The site on this Streptomyces GAF domain-containing protein posed a mixed chemical problem. Its loops and short helices placed small nonpolar side chains beside exposed backbone groups and charges of both signs. A binder had to fit that uneven surface while compensating any polar groups it shielded from water.

Target sequence: MIHSAGNEPLLDQPTPGDWESLLPDVIDLANPPVGAFDAFAALLAGESGLPYAMVNWFGVMPDQQLFVGLYNPVGTDLPQADRTMPELTHGWCPDVVENRRTLILNDTLAYAQFATNPVIDEFGIRTYQGSPLIDPRTDQVWGTICGIGPNPRPRSVGRPSRAFMEHHRDLLVKAVQERTRIP

Starting sequence of the 63-residue helical minibinder: MTKEEKKELIKKLEELRKEYGVSNEELAEILSELIKSKKISIKGGMDSVEFFEVVKEYIEKNQ

Co-folded model of the target and the binder:
Amino acid sequence: MIHSAGNEPLLDQPTPGDWESLLPDVIDLANPPVGAFDAFAALLAGESGLPYAMVNWFGVMPDQQLFVGLYNPVGTDLPQADRTMPELTHGWCPDVVENRRTLILNDTLAYAQFATNPVIDEFGIRTYQGSPLIDPRTDQVWGTICGIGPNPRPRSVGRPSRAFMEHHRDLLVKAVQERTRIP
Amino acid sequence: MTKEEKKELIKKLEELRKEYGVSNEELAEILSELIKSKKISIKGGMDSVEFFEVVKEYIEKNQ
């Protein structure tokens, strides 16, 4: 049994490894969390107008992406997804982690370098936005936030979607840091 | 497809697109049609050489 997060001393800045110590406390794979990460994914979807969103953690499970937050409501056009995907081959979050930059694909088929992803025809994903979660103390990327949908978007979504994703990325990073500072 | 096969396919598709003056938007339309008609498959692990040749034949036929 994993202990719930306890009271910790207030810290001005997180210490190295703070992100790894926080995430196991909010994840129970046997009883998937109805927790802060699922609520954050729902916020992302609602504010962006995209029907699906995730908070995605890399490196927790061997060779898999772990959706620690998932908004994939029943009765939508996308198939229900498990909380895991192959780490290196599925989705564009591996590209976001590698490049350490926000990626906005208004149309996932419009650029050859992104158009060979199996989730396009496996899940019908035609638009993507994602941004990396970077531990500010270690500079380590531990995951992403992302949103997806079944329809391509106009190219004009690029700048506002980038701003939106980076704002919400920063909110999540701050919220995780504040949990390590709980009085 | 392996990561290396995908890299080579991506490179060849970019070269093909530029050679024939195909815009990114036109490429998206071509790939969408080929997926709908099941002439290419990404999820099914289609051979990368076959994938490229199907796209190439479509582009050449429609020049």

All structures and binding outcomes described here came from calculation, and none was measured experimentally. Each variant was compared with the parent sequence, meaning the best design up to that point, and every replacement was made in the binder.

## N24D and S41R

Predicted affinity increased with N24D and S41R together, and both were carried forward. In helix 2, D24 kept the asparagine's packing against target A110 and Y111 and added a salt bridge to target R155. In the binder's loop, R41 only grazed target D121, as serine had. The new charge pair was the likelier source of the gain, although neither replacement was tested alone.

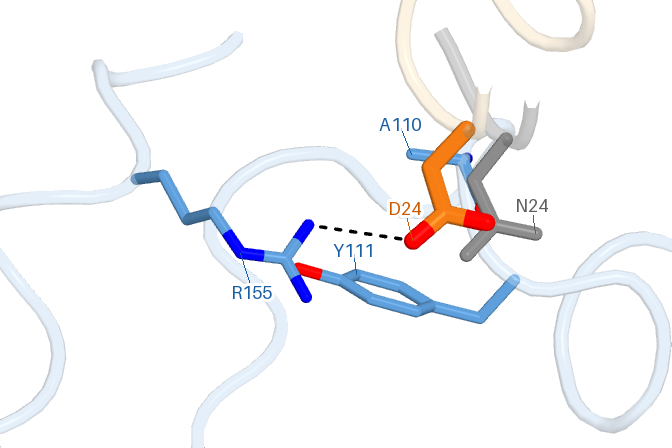
N24D beside target A110, Y111 and R155, with the old side chain in gray, the new one in orange and target residues in blue. The close-ups each come from a single predicted structure, whose polar contacts are dashed; the text counts only contacts that most of the models share.

## I42Y

The I42Y variant was a far poorer predicted binder and was set aside. From the binder's loop, I42 had nestled against target T116, N117, P118, I120 and D121, with a backbone hydrogen bond to D121. With tyrosine, the binder could not be placed reliably. A long, rigid phenol probably fitted badly where a compact, branched side chain had sat.

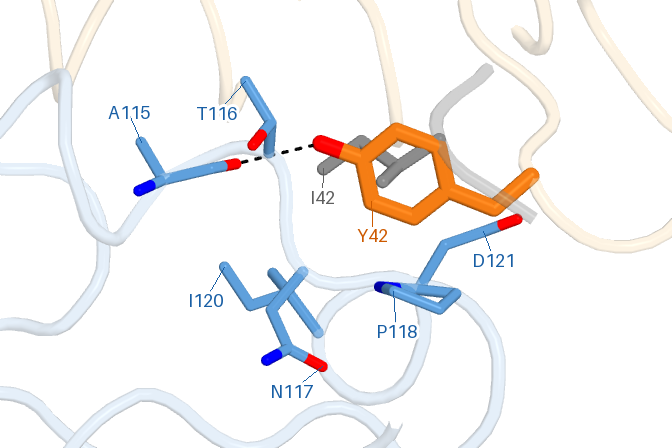
I42Y with target A115, T116, N117, P118, I120 and D121.

## I10K

The calculation strongly disfavored I10K, so isoleucine stayed. This helix 1 residue had rested against target A112 and Q113, whereas the variant yielded no trustworthy complex. Lysine presumably brought a charge that was costly to bury against an alanine methyl group.

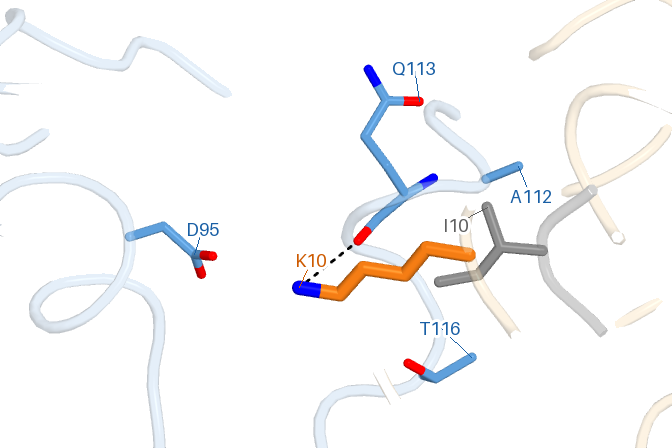
I10K with target D95, A112, Q113 and T116.

## L9K and D24T

Combining L9K with D24T lowered predicted affinity sharply, and neither was kept. In the parent sequence, L9 of helix 1 only brushed target T116, while D24 lay against target A110 and Y111 and paired with R155. The variant's binding geometry was uncertain. Threonine removed the charge needed for that pair, and lysine may have disturbed the binder's own packing, but their effects could not be separated.

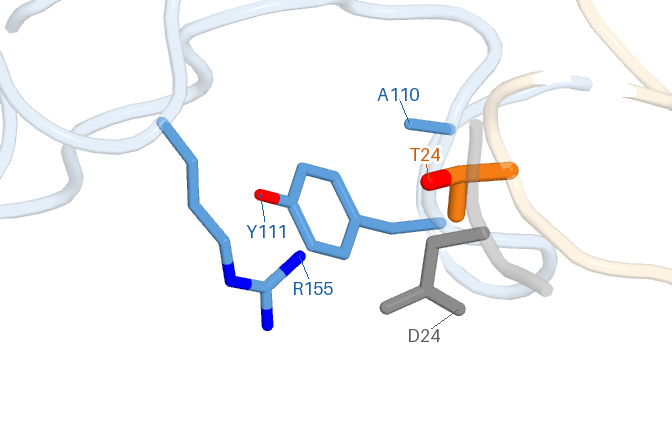
D24T near target A110, Y111 and R155, with the variant superimposed on the earlier design's pose.

## L13A

L13A was expected to hurt binding severely and was dropped. L13, in helix 1, had made only glancing contact with target A112, yet the alanine variant had no dependable bound arrangement. So slight a contact did not explain the loss. The leucine may instead have braced the binder's helices behind the interface.

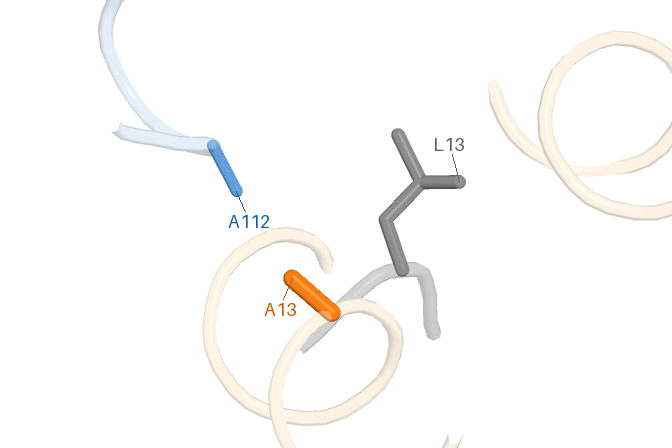
L13A with target A112.

## F51Y

F51Y was favored by the calculation and entered the parent sequence. F51, in helix 3, had no persistent target contact, whereas Y51 packed against target T116 and formed a hydrogen bond to the backbone of target A115. The added hydroxyl apparently let a similar ring reach a polar partner.

Elsewhere, binder L13 settled against target A112, while hydrogen bonds from binder K6 to the target T116 backbone and from binder S32 to target R126 disappeared. The gain thus accompanied a wider exchange of contacts.

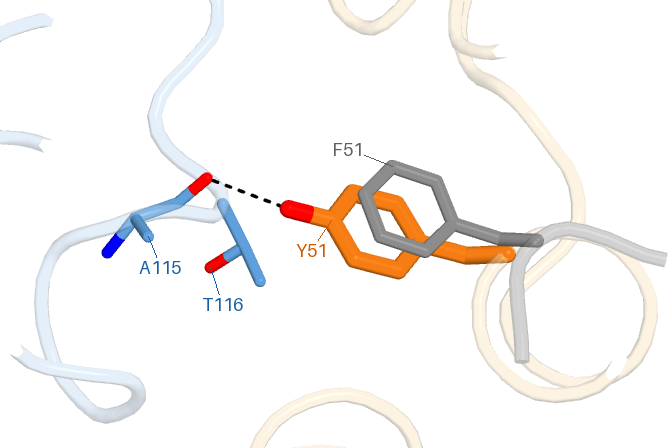
F51Y with target A115 and T116.

## K3E

With K3E, predicted affinity was essentially unchanged, and the parent sequence kept lysine. Near the start of helix 1, K3 had formed a salt bridge with target E98, whereas E3 merely skimmed target L88. That bridge seemed to contribute little, as is common for peripheral charge pairs that compete with water.

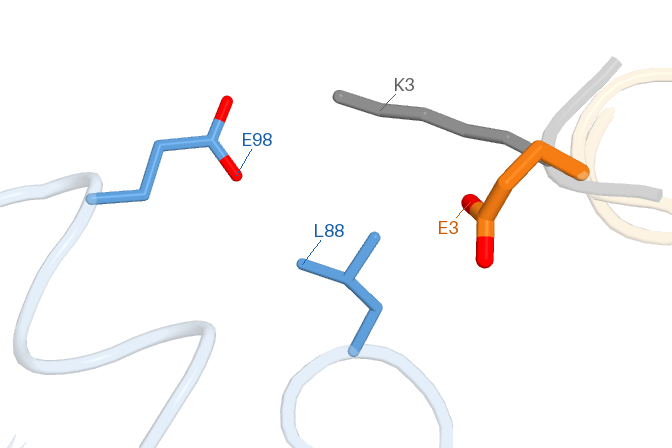
K3E with target L88 and E98.

## L27A

Predicted affinity decreased greatly with L27A, which was not retained. L27 had extended from helix 2 onto target A112, and its truncation left no convincing model of the complex. Alanine was probably too short to fill the space opposite such a small target side chain.

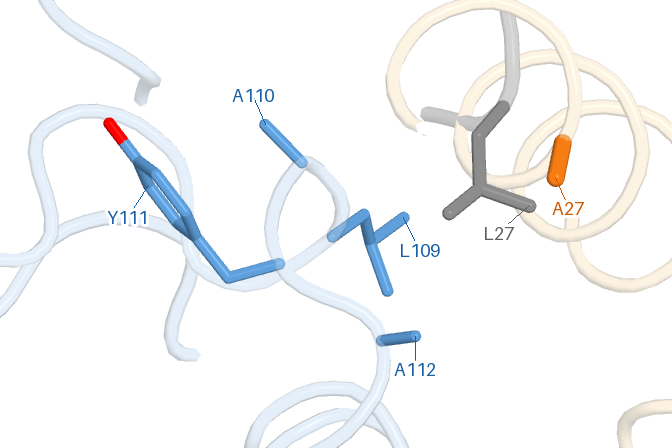
L27A with target L109, A110, Y111 and A112.

## A28I

A28I gave a much poorer predicted binder, leaving the parent sequence as it was. In helix 2, A28 had sat against target L109 and A110. No reliable placement emerged with isoleucine. Its branched bulk likely crowded the target loop, outweighing any benefit of added nonpolar surface.

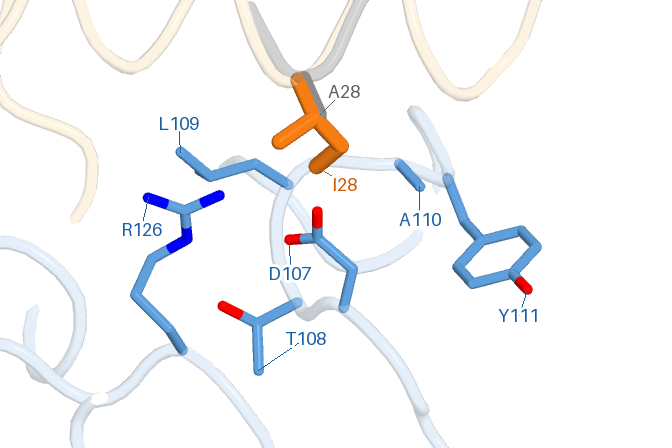
A28I near target D107, T108, L109, A110, Y111 and R126, with the variant overlaid on the earlier design's pose.

## L13N and I42N

The pair L13N and I42N was heavily disfavored by the calculation and was discarded. L13 had contacted target A112, and I42 had covered target T116, N117, P118, I120 and D121. The variant lacked a well-defined binding mode. Both replacements exchanged a hydrocarbon for an amide, which is costly to bury without hydrogen-bond partners, so either or both could have been responsible.

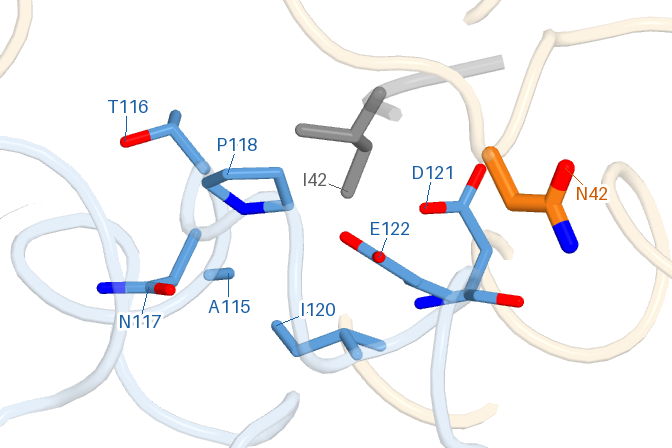
I42N near target T116, N117, P118, I120 and D121, with the variant placed on the earlier design's pose.

## D24E and K43R

Predicted affinity was far lower with D24E and K43R, and neither was adopted. In the model of this parent sequence, D24 rested on target A110. Binder loop residue K43 lay along target D121 and E122 and made a backbone hydrogen bond to D121. Although both charges were preserved, the variant could not be positioned with confidence. The longer acid or the broader guanidinium group may have fitted poorly, but the contacts did not settle the cause.

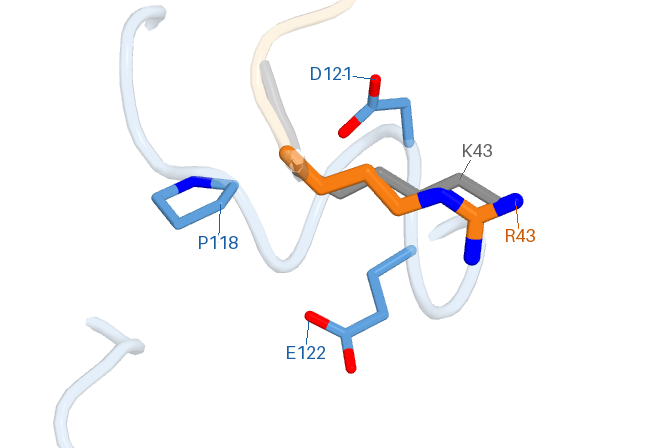
K43R with target P118, D121 and E122.

## E25R

The charge reversal E25R caused a large decrease in predicted affinity, so glutamate remained. E25, in helix 2, had formed a salt bridge with target R155, and no credible complex was obtained with arginine. A bulky positive side chain facing another arginine plausibly introduced repulsion.

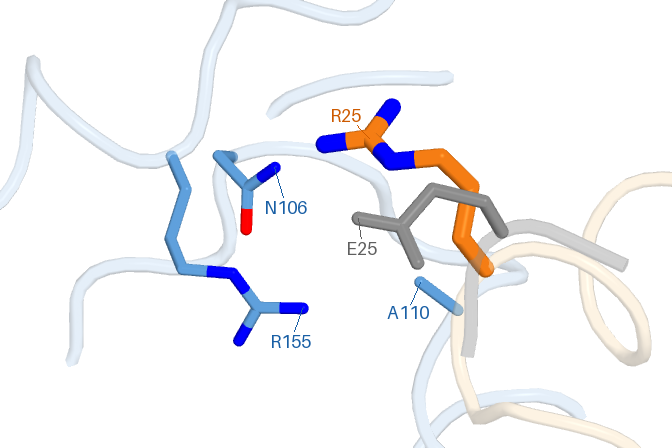
E25R near target N106, A110 and R155, with the variant superimposed on the earlier design's pose.

## A28S

A28S gave a much better predicted binder and was carried forward. Serine preserved alanine's packing against target L109 and A110 and added hydrogen bonds to target D107 and R126. Binder K6 also gained contact with target T116. Taken with A28I, this suggested a tight space bordered by polar groups, where a small hydroxyl could find partners but a larger hydrocarbon could not fit.

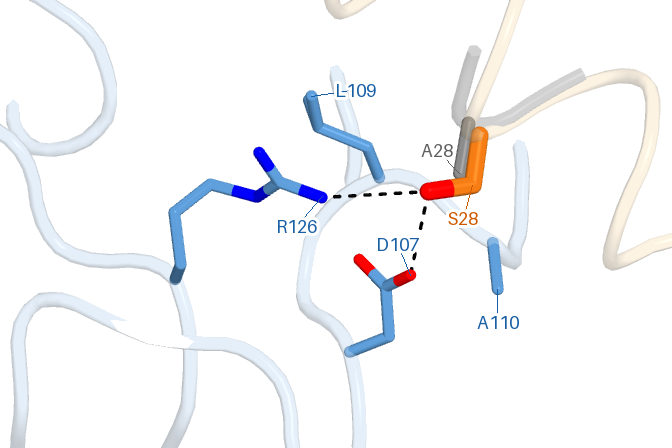
A28S with target D107, L109, A110 and R126.

## L27A alongside S28

Made in the parent sequence containing S28, L27A was strongly disfavored by the calculation, and leucine stayed. L27 now lay against both Y111 and A112 of the target, and the alanine variant again had no reliable orientation. The neighboring serine's hydrogen bonds apparently could not substitute for this nonpolar packing.

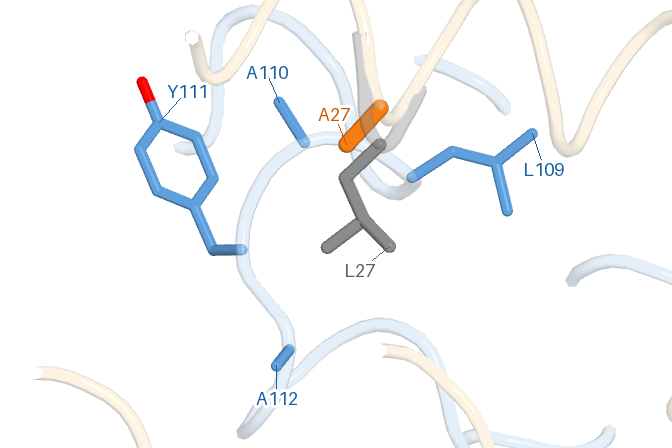
L27A with target L109, A110, Y111 and A112.

## E25Q

E25Q left predicted affinity about the same and was not adopted. Glutamine gave up the salt bridge to target R155 and found no lasting contact, while binder K6 lost its packing against target T116. The bridge therefore appeared dispensable in this background, suggesting that E25R had suffered more from arginine's charge or bulk than from the missing glutamate.

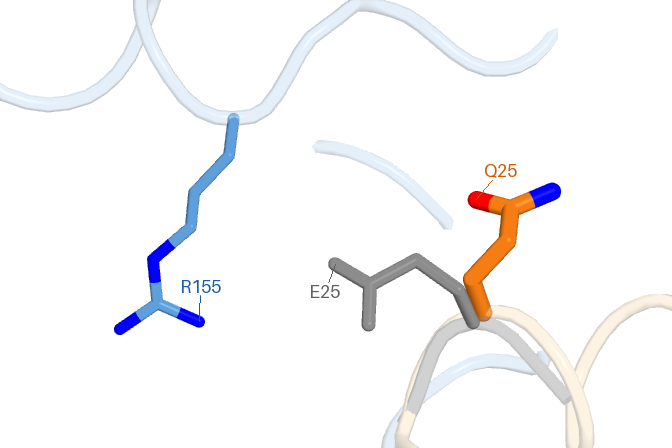
E25Q with target R155.

## L27F and L31A

Together, L27F and L31A were expected to hurt binding greatly, and both were left out. Where L27 had packed against target Y111 and A112, F27 scarcely reached A112. A turn further along helix 2, A31 lost the leucine's contact with target L109, and binder K6 again parted from target T116. The larger ring did not appear to make up for the smaller neighbor, though each replacement's share of the loss was unknown.

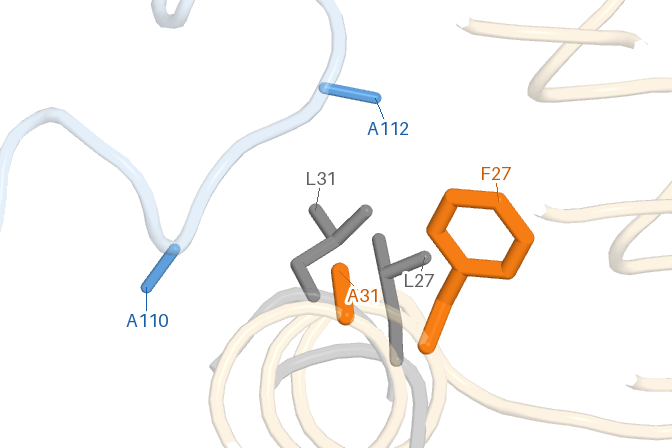
L27F and L31A near target A110 and A112, with the old binder overlaid on the new pose.

## What the predictions favored

The best design carried N24D, A28S, S41R and F51Y. It was a far better predicted binder than the starting sequence, and its interface was modelled with confidence.

Final sequence: MTKEEKKELIKKLEELRKEYGVSDEELSEILSELIKSKKIRIKGGMDSVEYFEVVKEYIEKNQ

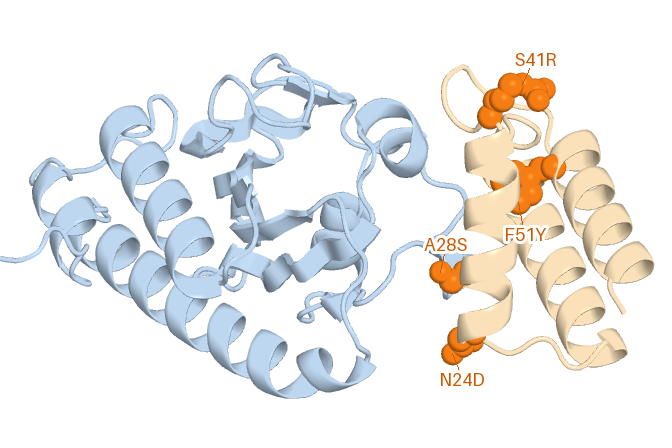
The whole final complex, with the target in pale blue, the binder in pale orange and side chains that differ from the start as orange spheres.

The predictions favored aliphatic side chains over the target stretch from L109 to Q113, supplied by binder I10, L13, L27 and L31, with the untested I35 alongside. In the binder's loop, they favored the branched I42 against the surface around target P118, with backbone hydrogen bonds linking binder positions 42 and 43 to target D121.

Around this packing, the calculation preferred well-placed polar groups: a small hydroxyl at binder position 28 for target D107 and R126, and a tyrosine at 51 for the target A115 backbone. Aspartate at 24, facing target R155, also appeared useful, although it arrived together with S41R. The salt bridges from binder K3 and E25 could each be lost at little predicted cost.

The predictions argued against shortening binder L13 or L27, placing a positive charge at 10 or 25, adding branched bulk at 28, or putting tyrosine at 42. They also counseled caution over seemingly mild changes, since even the charge-preserving pair at 24 and 43 was strongly disfavored.